The binder, an antibody Fv, covered two helices and their connecting loop on a DUF892 family protein from Rhizobium. This surface combined a leucine-rich patch with charged residues around the loop.

Target sequence: MRASEIELQMVMRHVRDGAAILARQTALITRLAALRLPTKDAEDLLVLLERAQAEHVSHLQRLVAR

Starting design: VH: QVQLVQSGAEVKKPGSSVKVSCKASGGTIRDFAISWVRQAPGQGLEWMGWILAKYALTNYAQKFQGRVIITADESSNTAYMELNSLKSEDTAVYYCAKGGGRELGGLIIFSFGNLDIWGQGTMVTVSS VL: DIVLTQTPLSLPVSLGDQASISCRSSQSLVDSDRTTYLHWYLQKPGQSPKLLIYKVSNRASGVPDRFSGSGSGTDFTLKISRVEAEDLGVYFCSQSVNVTQFTFGAGTKLELK

Nothing was measured in the lab: structures were modelled, and each effect was judged from the predicted interface. Numbering is sequential along each chain. Each mutant was compared with the parent sequence, the best design up to that point.

## Heavy-chain L57K

Heavy-chain Leu57, in CDR-H2, grazed target Leu45, Leu48 and Leu49. Replacing it with lysine sharply reduced predicted binding, and no reliable pose emerged. A charge was probably poorly tolerated beside these leucines.

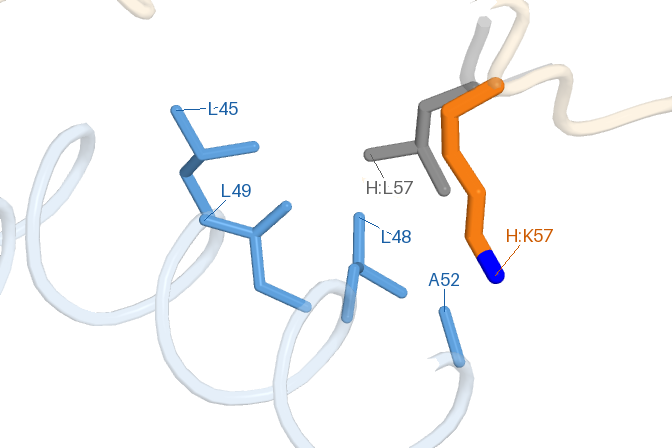
Heavy-chain L57K laid onto the parent pose, with the old side chain gray, the new one orange, and target Leu45, Leu48, Leu49 and Ala52 blue. In every panel, a dashed line is a polar contact in that particular model; the text follows the consensus of the predictions, so the two can differ.

## Light-chain D33N

In CDR-L1, light-chain Asp33 hydrogen-bonded to the backbone of target Thr39 and Lys40 and rested against Lys40. With asparagine, predicted binding was unchanged, and the parent stayed. Asn33 only brushed Thr39, Lys40 and Glu43, suggesting that the hydrogen bonds were dispensable.

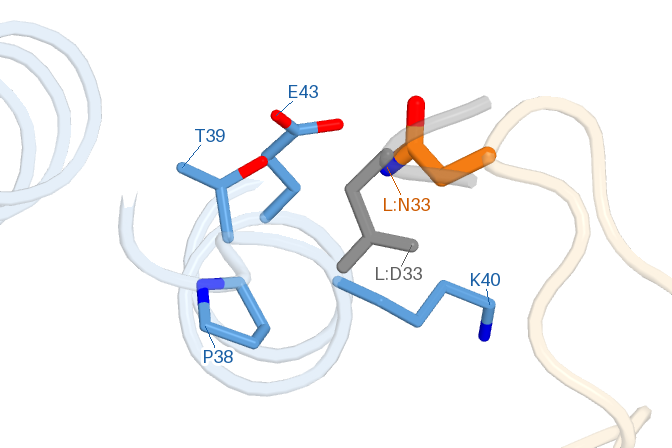
Light-chain D33N near target Pro38, Thr39, Lys40 and Glu43.

## Light-chain S32I

The neighboring light-chain Ser32 made faint contact with target Glu43. Isoleucine greatly reduced predicted binding. The complex could not be modelled confidently; a bulky nonpolar group may have fitted badly at this polar edge.

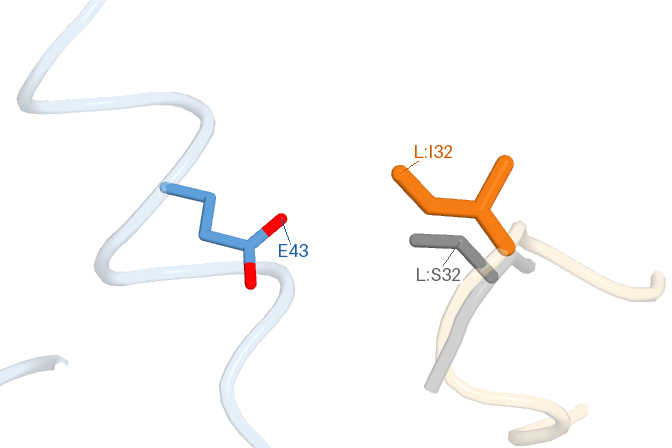
Light-chain S32I laid onto the parent pose beside target Glu43.

## Heavy-chain L104F

Heavy-chain Leu104, in CDR-H3, lay against target Arg31 and Leu35, with a backbone hydrogen bond to Arg31. Phenylalanine improved predicted binding, and this mutant became the parent. The hydrogen bond was lost, but the ring reached Leu28, Leu32 and Leu37 as well as Arg31 and Leu35. Broader hydrophobic coverage likely explained the gain.

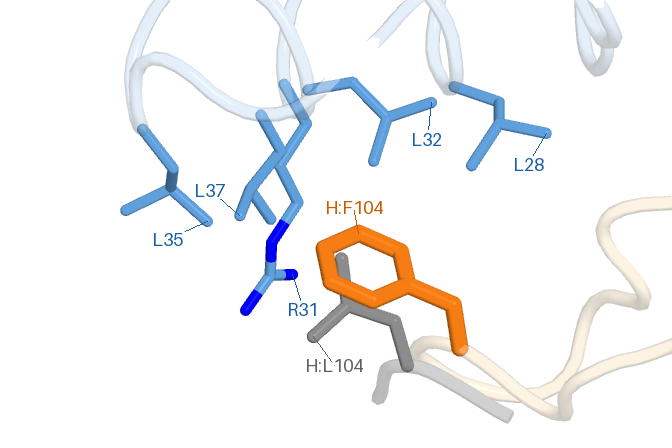
Heavy-chain L104F with target Leu28, Arg31, Leu32, Leu35 and Leu37.

## Light-chain Y37T

Light-chain Tyr37, in CDR-L1, packed against target Lys40. Predicted binding improved with threonine, which was carried forward. Thr37 kept the contact, light-chain Thr35 also met Lys40, and light-chain Lys55 formed a salt bridge with target Asp41. Removing the ring may have let these neighbors approach.

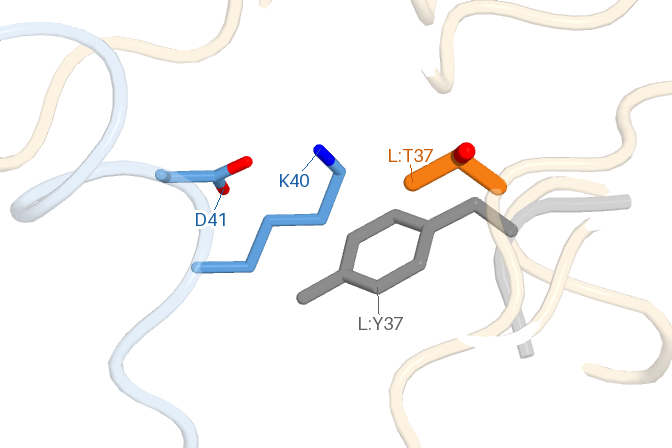
Light-chain Y37T beside target Lys40 and Asp41.

## Heavy-chain S111P

Heavy-chain Ser111, in CDR-H3, hydrogen-bonded to target Asp41. Proline left predicted binding far below that of the parent, with no dependable pose. It cannot donate a hydrogen bond and restricts the backbone, and either could have been responsible.

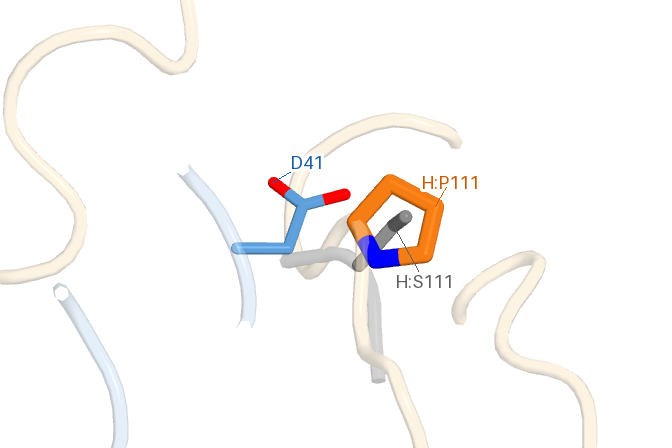
Heavy-chain S111P with target Asp41.

## Light-chain T37Y and V97Y

Both positions became tyrosine: light-chain Thr37 had packed against target Lys40, and Val97, in CDR-L3, had hydrogen-bonded to it through the backbone. The pair reduced predicted binding and was dropped. Both rings met Lys40, but light-chain Asp31 lost its salt bridge to that residue, and heavy-chain Tyr55 and Phe110 lost contact with target Leu45. Crowding was plausible, although this mutant could not separate the two mutations.

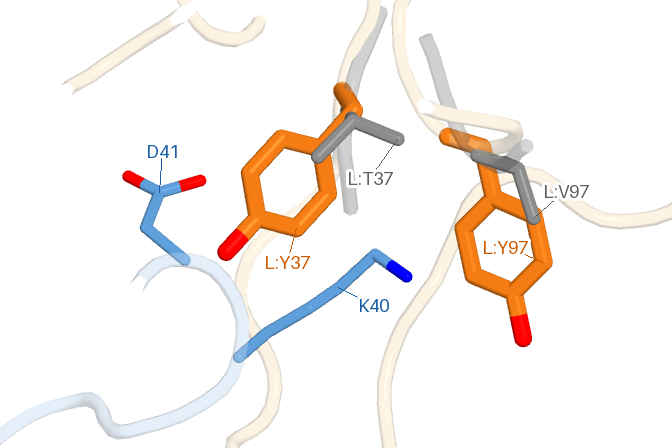
Light-chain T37Y and V97Y around target Lys40 and Asp41.

## Heavy-chain F104V and F112W

This mutant shortened heavy-chain Phe104, which spanned the target patch from Leu28 to Leu37, and enlarged Phe112, which touched target Leu45. Predicted binding was strongly reduced. Val104 held no stable contact, while Trp112 reached Asp41, Leu45 and Leu48. Lost packing at position 104 was a likely cause, but the tryptophan may have contributed.

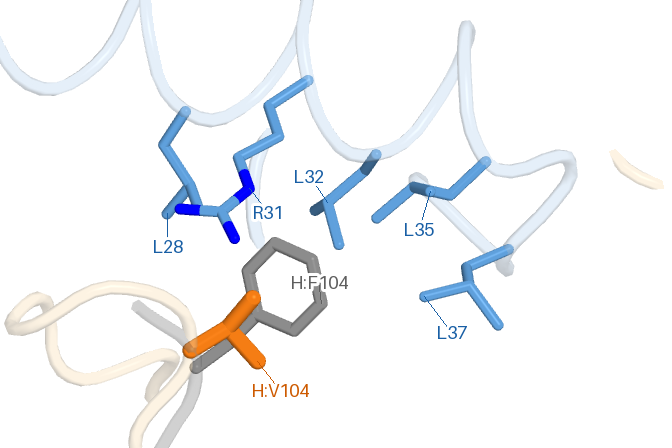
Heavy-chain F104V with target Leu28, Arg31, Leu32, Leu35 and Leu37.

## Heavy-chain L107Y

Heavy-chain Leu107, in CDR-H3, rested on target Leu28. Tyrosine left predicted binding essentially unchanged and was not adopted. It also reached target Arg24, as did a backbone hydrogen bond from heavy-chain Gly106, but these contacts brought no evident benefit.

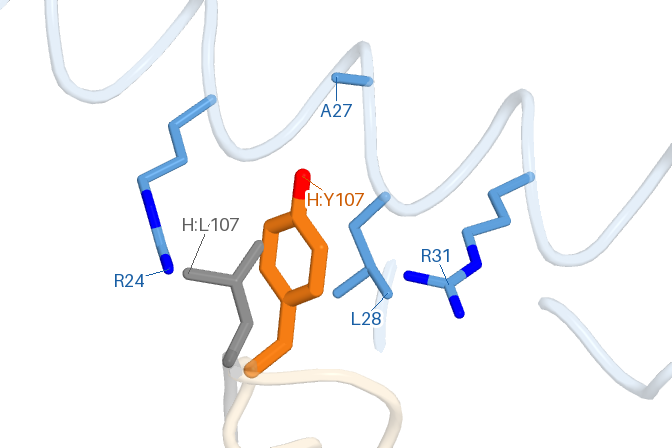
Heavy-chain L107Y near target Arg24, Ala27, Leu28 and Arg31.

## Heavy-chain L57T and light-chain T100V

Heavy-chain Leu57 lightly touched target Leu45, Leu48, Leu49 and Ala52, and light-chain Thr100, in CDR-L3, skimmed Leu48. Mutating them to threonine and valine markedly reduced predicted binding. Thr57 grazed only Leu48 and Leu49, and Val100 had no persistent contact. These small changes did not explain so large an effect, and neither mutation was tested alone.

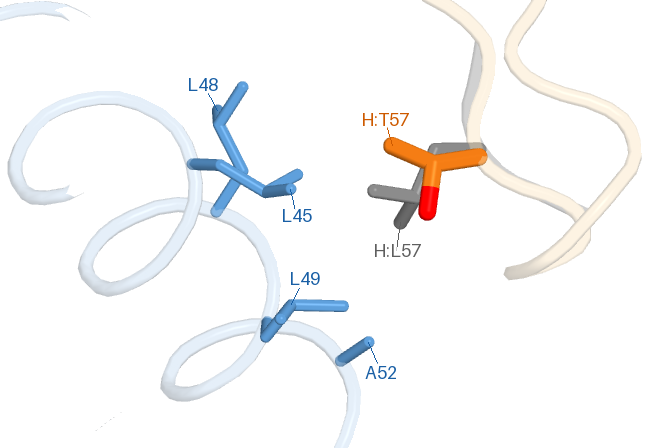
Heavy-chain L57T with target Leu45, Leu48, Leu49 and Ala52.

## Heavy-chain L107Q and light-chain T100E

Glutamine replaced heavy-chain Leu107, which lay on target Leu28, and glutamate replaced light-chain Thr100, at the edge of target Leu48. Together they improved predicted binding, giving a new parent. Gln107 contacted Arg24 and Leu28, while Glu100 packed against Leu48 and formed a salt bridge with target Arg51. The charge pair offered a plausible explanation, but neither mutation could be credited individually.

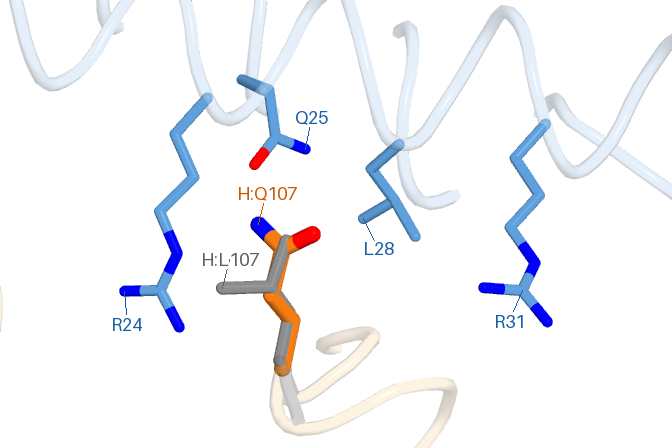
Heavy-chain L107Q among target Arg24, Gln25, Leu28 and Arg31.

## Light-chain D33Q

Light-chain Asp33, still hydrogen-bonded to the backbone of target Thr39 and Lys40, was changed to glutamine. Predicted binding held steady, and aspartate was retained. Gln33 hydrogen-bonded to Thr39 and packed against Glu43. As with asparagine, a neutral polar group seemed sufficient.

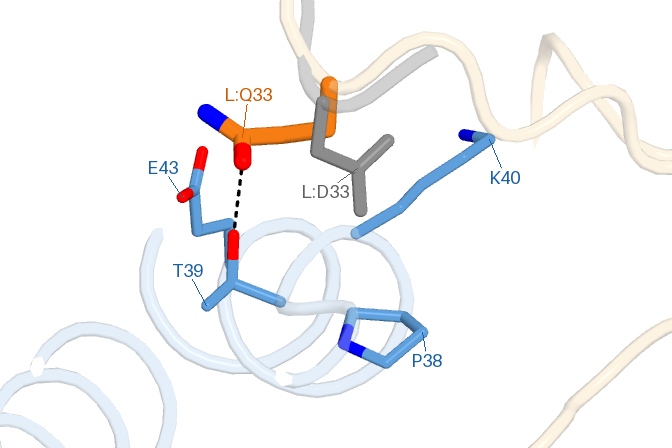
Light-chain D33Q near target Pro38, Thr39, Lys40 and Glu43.

## Light-chain V97Y

Light-chain Val97, with its backbone hydrogen bond to target Lys40, was mutated alone to tyrosine. There was no clear change in predicted binding, so valine stayed. The bond persisted, consistent with an interaction that depended little on the side chain.

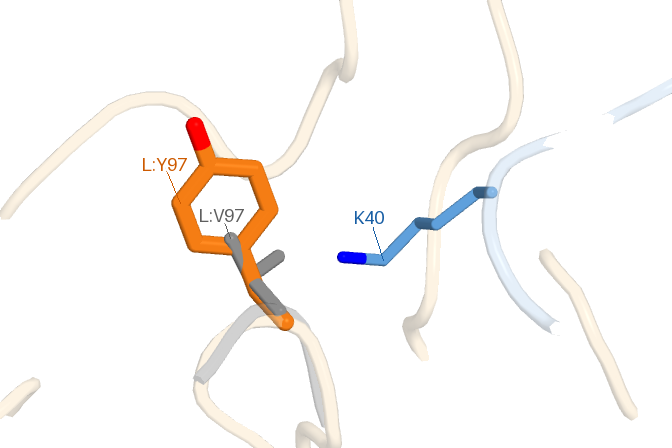
Light-chain V97Y beside target Lys40.

## Light-chain T37Y

Light-chain Thr37, against target Lys40, was reverted to tyrosine on its own. This reduced predicted binding. Tyr37 still met Lys40, but light-chain Thr35 lost that contact and light-chain Lys55 lost its salt bridge to target Asp41. The reversal supported the idea that the ring obstructed its neighbors, and implicated it in the earlier double tyrosine result.

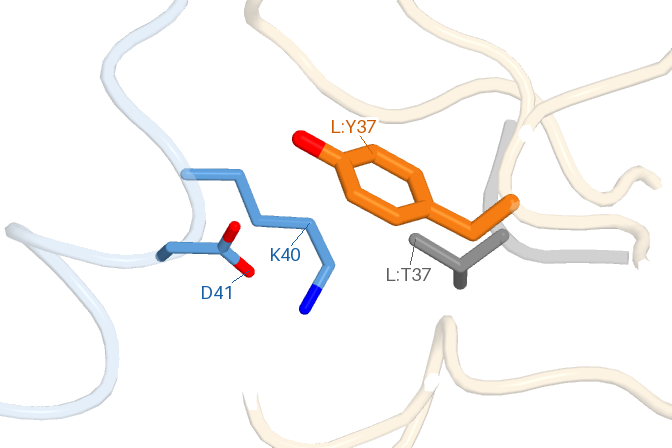
Light-chain T37Y beside target Lys40 and Asp41.

## Heavy-chain I109V

Heavy-chain Ile109, in CDR-H3, contacted target Leu28 and Leu32. Trimming it to valine left predicted binding about the same, and the parent stood. Val109 kept only Leu28, so the Leu32 contact appeared expendable.

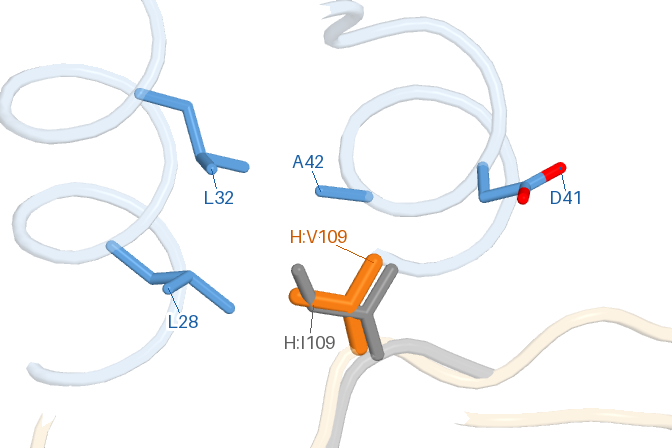
Heavy-chain I109V with target Leu28, Leu32, Asp41 and Ala42.

## Heavy-chain Y55N

In CDR-H2, heavy-chain Tyr55 covered target Ile21, Leu45 and Leu49. Predicted binding was reduced when asparagine took its place. Asn55 reached only Leu49, probably being too short and polar to cover this hydrophobic patch.

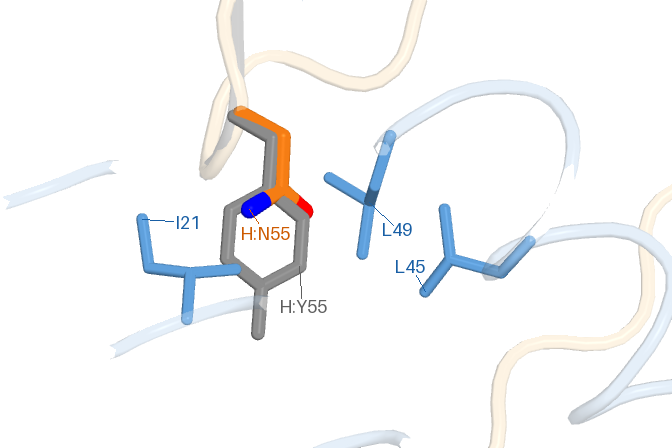
Heavy-chain Y55N with target Ile21, Leu45 and Leu49.

## Heavy-chain Y55S and F110Y

Serine replaced heavy-chain Tyr55 over the same patch, and tyrosine replaced Phe110, a CDR-H3 residue on target Leu45. The combination severely reduced predicted binding. Ser55 made no lasting contact, whereas Tyr110 still met Leu45. Together with the asparagine result, this pointed to loss of the ring at position 55, although a cost from F110Y could not be excluded.

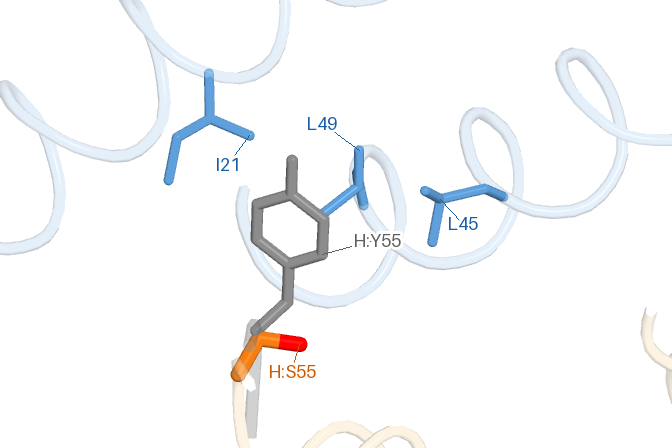
Heavy-chain Y55S with target Ile21, Leu45 and Leu49.

## Requirements of the target surface

The best design carried heavy-chain L104F and L107Q with light-chain Y37T and T100E. Its predicted binding was greatly improved over the starting design, and its modelled interface was moderately confident.

Final design: VH: QVQLVQSGAEVKKPGSSVKVSCKASGGTIRDFAISWVRQAPGQGLEWMGWILAKYALTNYAQKFQGRVIITADESSNTAYMELNSLKSEDTAVYYCAKGGGREFGGQIIFSFGNLDIWGQGTMVTVSS VL: DIVLTQTPLSLPVSLGDQASISCRSSQSLVDSDRTTTLHWYLQKPGQSPKLLIYKVSNRASGVPDRFSGSGSGTDFTLKISRVEAEDLGVYFCSQSVNVEQFTFGAGTKLELK

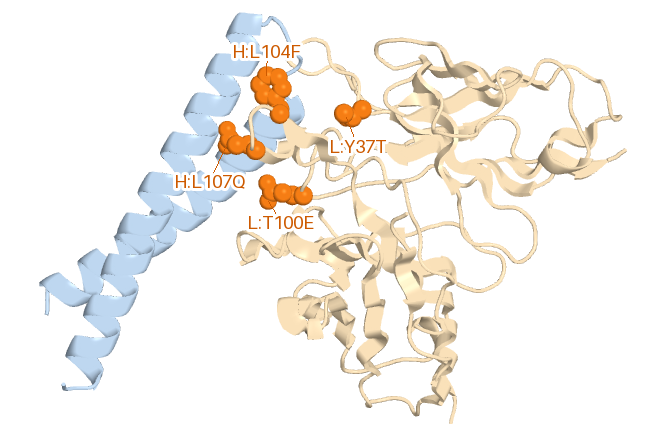
The final complex, with the target pale blue, the binder pale orange and side chains that differ from the start as orange spheres.

The predictions favored large aromatic side chains on two hydrophobic patches: heavy-chain Phe104 across target Leu28, Leu32, Leu35 and Leu37, and heavy-chain Tyr55 over target Ile21, Leu45 and Leu49. Around target Lys40 and Asp41, they favored a compact threonine at light-chain 37, with light-chain Asp31 and Lys55 supplying opposite charges and heavy-chain Ser111 a hydrogen bond. Light-chain Glu100 opposite target Arg51 was favored in combination with heavy-chain Gln107. Light-chain 33 and 97 and heavy-chain 107 and 109 tolerated the single substitutions tried.

The models argued against lysine at heavy-chain 57, proline at heavy-chain 111, and isoleucine at light-chain 32 or tyrosine at light-chain 37. They also disfavored every mutant that replaced the ring at heavy-chain 55 or 104 with a small side chain.